Student: The surface to be covered is a patch of strands and neighbouring loops on large ribosomal subunit protein bL21 from Rickettsia felis.

The target is: MFAVIKAGGKQYKVDRNSIIKVEKIDGELGSKIQFDQILMIGEYSKPSFIGTPIVKGAVVTAEITNQLKDNKIIVFKKKRRKNYRRKAGHRQELTELKILDITKQ

The 72-residue starting minibinder is: GERMSVRDYAERALEIVALFLEQPPSPGDDRVLDNIYERYRELLEEEGDDSEESRRTLERLRRLRERFRRRR

Tutor: All structures and changes in binding here are computed, with no measurement to confirm them. Each mutant is compared with the parent sequence, the best binder so far.

Student: What comes of V to P at position 6 in helix 1, with the loop replacements P to V at position 25 and S to R at position 26?

Tutor: The starting binder has no reliable placement, so its contacts are unknown. This mutant comes out slightly behind in the prediction. It cannot be placed either, leaving the loss unexplained.

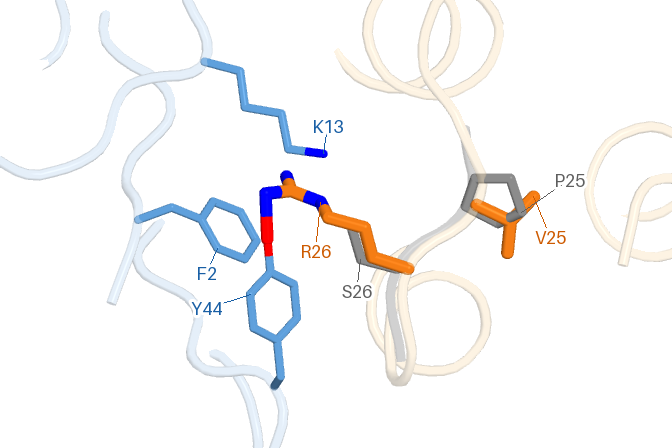
Replacements R26 and V25 near target F2, K13 and Y44, with the old binder overlaid on the new pose (old side chains gray, new orange, target blue). Dashes in these pictures mark polar contacts in a single prediction; some don't hold up in repeat predictions, and the text doesn't count them.

Student: And I to L at position 16 with L to V at position 19?

Tutor: Neither helix 1 residue has known contacts. The predicted gain is large, and this becomes the parent sequence. L16 rests against target V4, M40 and I50, and V19 against target V4, Q11, Y12 and K13. The reshaped nonpolar face probably fits the strands better, though either replacement could be responsible.

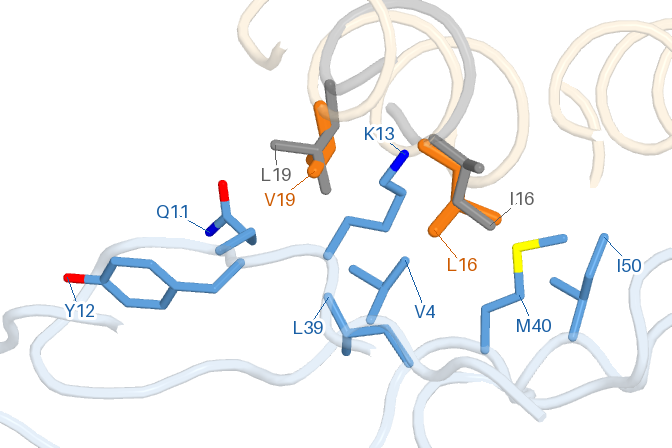
Replacements L16 and V19 with target V4, Q11, Y12, K13, M40 and I50.

Student: What about S to R at position 26 with I to M at position 36?

Tutor: S26 hydrogen-bonds to target K13, while I36, in helix 2, touches target M40. The prediction is about level, so the parent sequence stays. R26 forms a salt bridge with target D15 but approaches the positive K13, effects that may cancel. M36 adds contact with target I50.

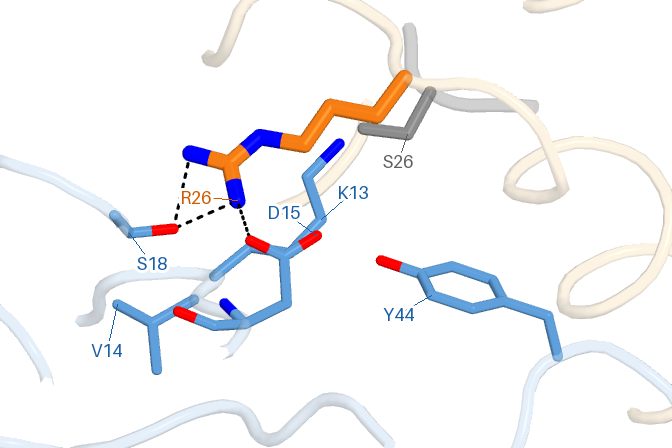
Replacement R26 with target K13, D15 and S18.

Student: Y to E at position 9, and I to L at position 36?

Tutor: Y9, in helix 1, leans on target I50, and I36 on target M40. This mutant is less likely to bind, by the model. L36 keeps its contact, but E9 has none that lasts, suggesting that a carboxylate suits this nonpolar spot poorly.

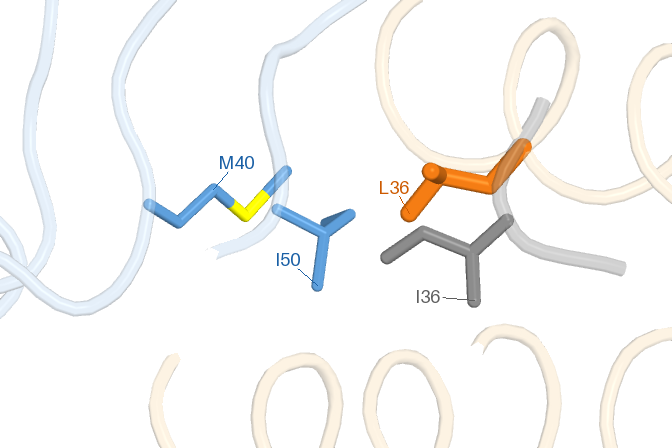
Replacement L36 with target M40 and I50.

Student: How do R to K at position 7 and N to W at position 35 fare?

Tutor: R7, in helix 1, makes no lasting contact; N35, in helix 2, grazes target K46 and P47. The pair is predicted to improve binding and is carried forward. K7 stays free, while W35 spreads over target M40, P47, S48 and I50, so its broad ring is the likelier cause.

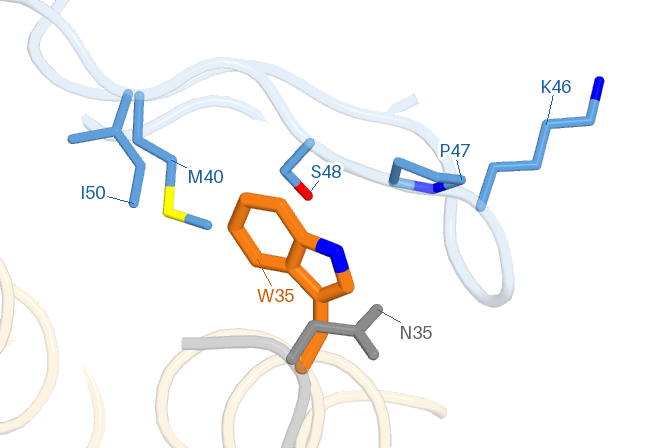
Replacement W35 with target M40, P47, S48 and I50.

Student: Then Q to M at position 23, W to E at position 35 and R to E at position 60?

Tutor: Loop residue Q23 hydrogen-bonds to the backbone of target K13, W35 covers the patch just described, and R60, in helix 3, is off the interface. A large predicted loss follows. M23 only brushes K13. E35 hydrogen-bonds to target S48 but leaves M40 and I50, and that polar bond probably cannot repay the lost packing.

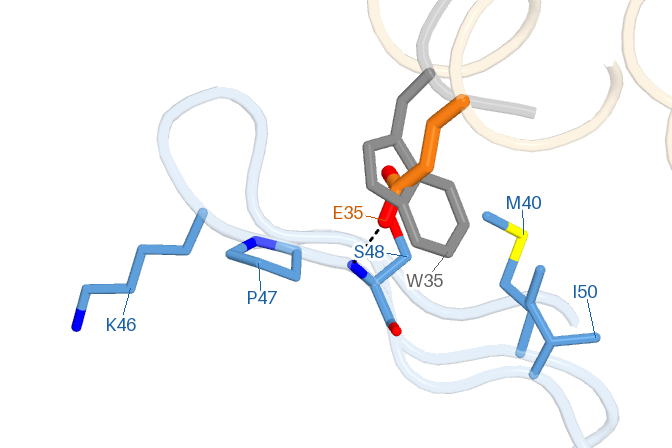
Replacement E35 with target M40, P47, S48 and I50.

Student: What of D to A at position 8 with Q to S at position 23?

Tutor: D8, in helix 1, has no stable partner on the target; Q23 has its backbone bond. Predicted binding is essentially unchanged. A8 stays free, and S23 touches target K13 without that bond. A new bond from the binder's P24 backbone to K13 may compensate.

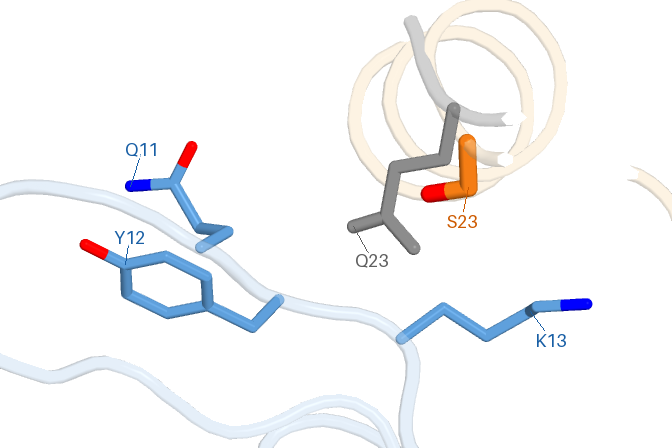
Replacement S23 with target Q11, Y12 and K13.

Student: And Q to S at position 23 with Y to F at position 9?

Tutor: The parent sequence still has Q23 on target K13 and Y9 on target I50. The mutant roughly ties by the score. Both new residues keep those partners, suggesting that position 9 can do without its hydroxyl.

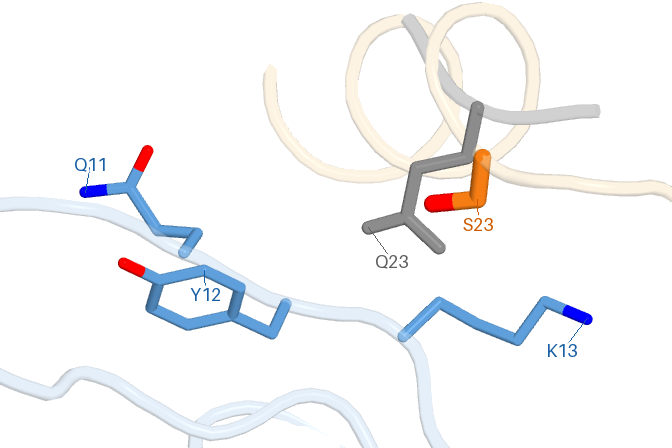
Replacement S23 beside target Q11, Y12 and K13.

Student: R to H at position 3, S to R at position 26 and T to A at position 57?

Tutor: Loop residue R3 and helix 3 residue T57 lack lasting contacts; S26 bonds to target K13. This mutant is far inferior by the score. H3 skims target T52, A57 stays free, and R26 again pairs with target D15 near K13. Binder L16 loses target I50, and V19 loses target V4 and Q11, so disturbed central packing may be to blame.

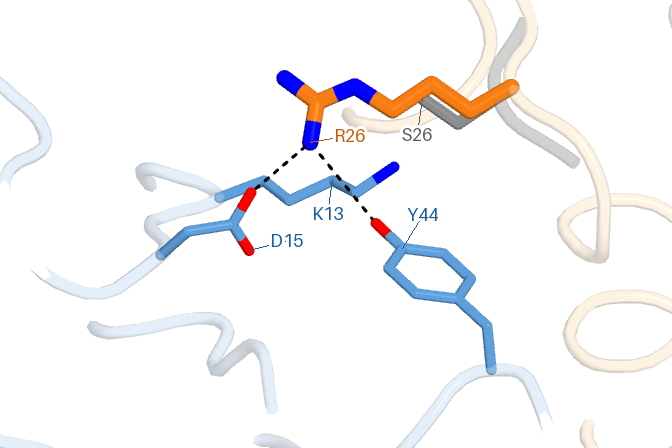
Replacement R26 with target K13, D15 and Y44, the old binder overlaid on the new pose.

Student: What about Q to S at position 23, I to M at position 36 and E to R at position 42?

Tutor: Q23 bonds to target K13, I36 touches target M40, and E42, in helix 2, is off the interface. The mutant comes out slightly ahead in the prediction and becomes the parent sequence. S23 grazes K13, R42 stays free, and M36 spans target M40 and I50. Methionine's reach may help, but it is not tested alone, and its earlier pairing brings no gain.

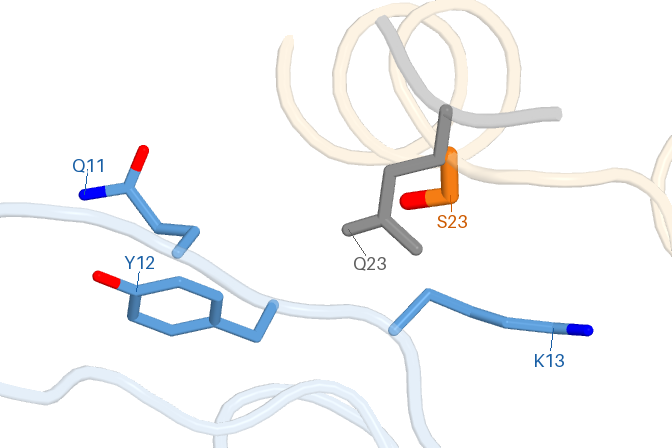
Replacement S23 near target Q11, Y12 and K13.

Student: L to R at position 16, with W to L at position 35?

Tutor: L16 contacts target V4, M40 and I50; W35 now covers target P47, S48 and I50. These replacements are predicted to impair binding greatly. R16 hydrogen-bonds to target Q11, L35 touches only target K46 and P47, and neither reaches I50. Both the charge among nonpolar residues and the smaller side chain at 35 could be costly.

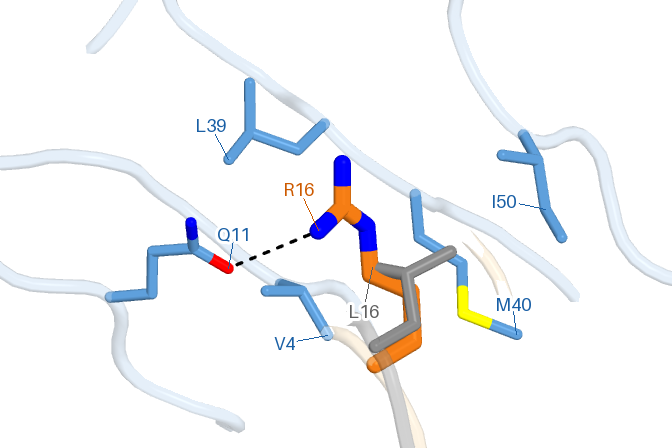
Replacement R16 with target V4, Q11, M40 and I50.

Student: How about S to K at position 26 and W to F at position 35?

Tutor: S26 now bonds to target K13 and D15, and W35 lies on target P47, S48 and I50. The mutant is much less likely to bind, by the model. K26 forms a salt bridge with D15 but loses the K13 bond. F35 keeps tryptophan's partners, though it may bury less surface.

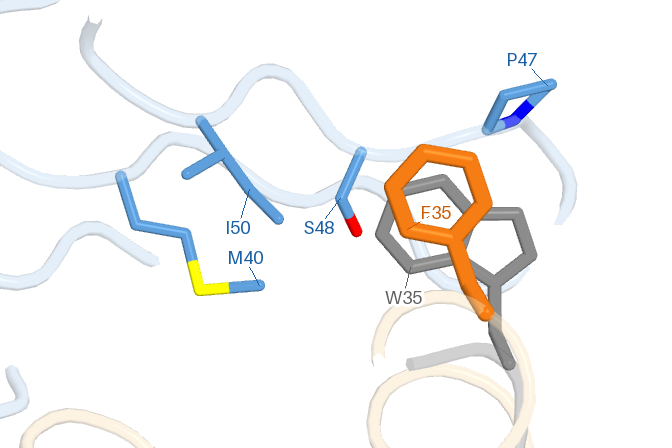
Replacement F35 with target P47, S48 and I50.

Student: A to R at position 18, P to V at position 25 and S to R at position 26?

Tutor: Of these, only S26 steadily engages the target, at K13 and D15. The result is a predicted loss. R18, in helix 1, and V25 remain unengaged. R26 pairs with target D15, but repulsion from K13, or a loop loosened without proline, may outweigh that.

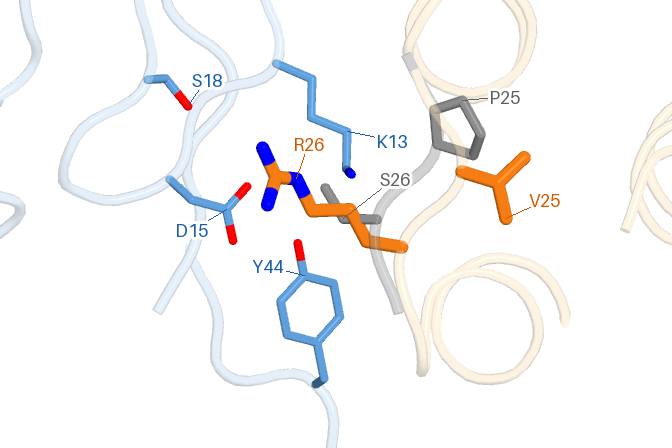
Replacements R26 and V25 with target K13, D15 and Y44.

Student: And E to D at position 2 with W to Y at position 35?

Tutor: Loop residue E2 hydrogen-bonds to target T52 and pairs with K56; W35 covers target P47, S48 and I50. This mutant comes out far behind in the prediction. D2 keeps the salt bridge but loses T52. Y35 bonds to the S48 backbone but misses I50. Shorter reach at either position may be responsible.

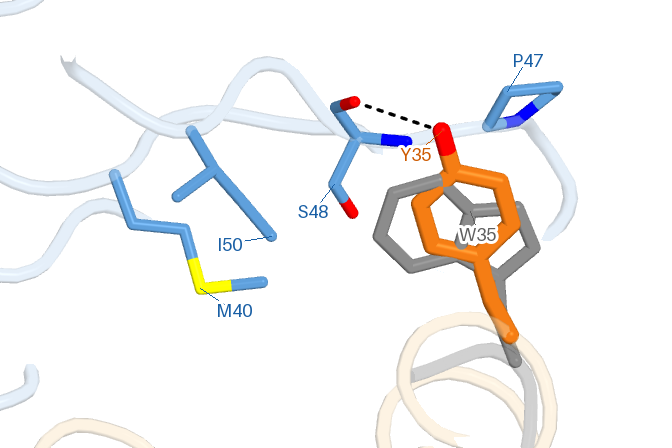
Replacement Y35 with target P47, S48 and I50.

Student: What happens with V to W at position 19 and S to H at position 26?

Tutor: V19 nestles against target V4, Q11, Y12 and K13, and S26 bonds to target K13 and D15. The predicted loss is large. The binder can no longer be placed reliably, so no contacts explain it, though tryptophan may be too bulky for valine's site.

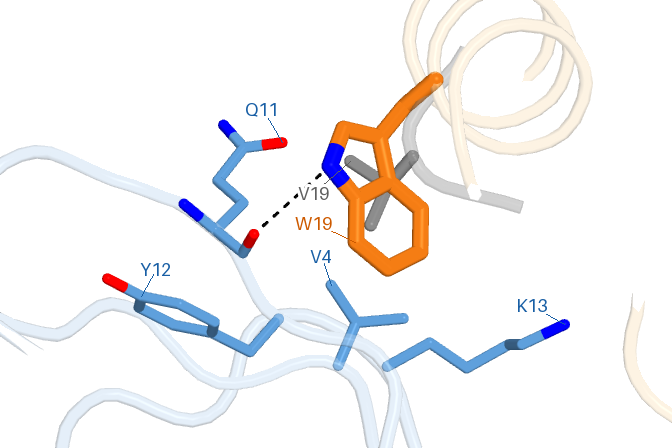
Replacement W19 with target V4, Q11, Y12 and K13.

Student: Which design is best overall?

Tutor: The one carrying K7, L16, V19, S23, W35, M36 and R42. It is far superior to the start by the score, with a confidently predicted interface.

Its sequence is: GERMSVKDYAERALELVAVFLESPPSPGDDRVLDWMYERYRRLLEEEGDDSEESRRTLERLRRLRERFRRRR

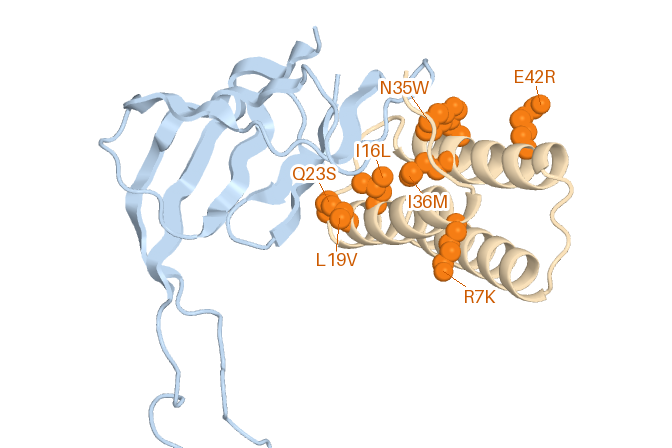
The final complex, with the target pale blue, the binder pale orange and side chains that differ from the start as orange spheres.

Student: So what does this target want from a binder?

Tutor: The predictions favor a nonpolar core: leucine at 16 over target V4, M40 and I50, a compact valine at 19 against the strands, tryptophan at 35 reaching from target P47 to I50, and perhaps methionine at 36. An aromatic ring at 9 also covers I50. Around this core, binder F20 and V32 meet target F2, S26 bonds to target K13 and D15, and the acidic E2 and D29 pair with target K56 and K13, respectively.

The predictions disfavor charge at 9 or 16, bulk at 19 and smaller residues at 35, and they show no benefit from positive charge at 26. Because the replacements come in groups, each of these preferences remains an inference.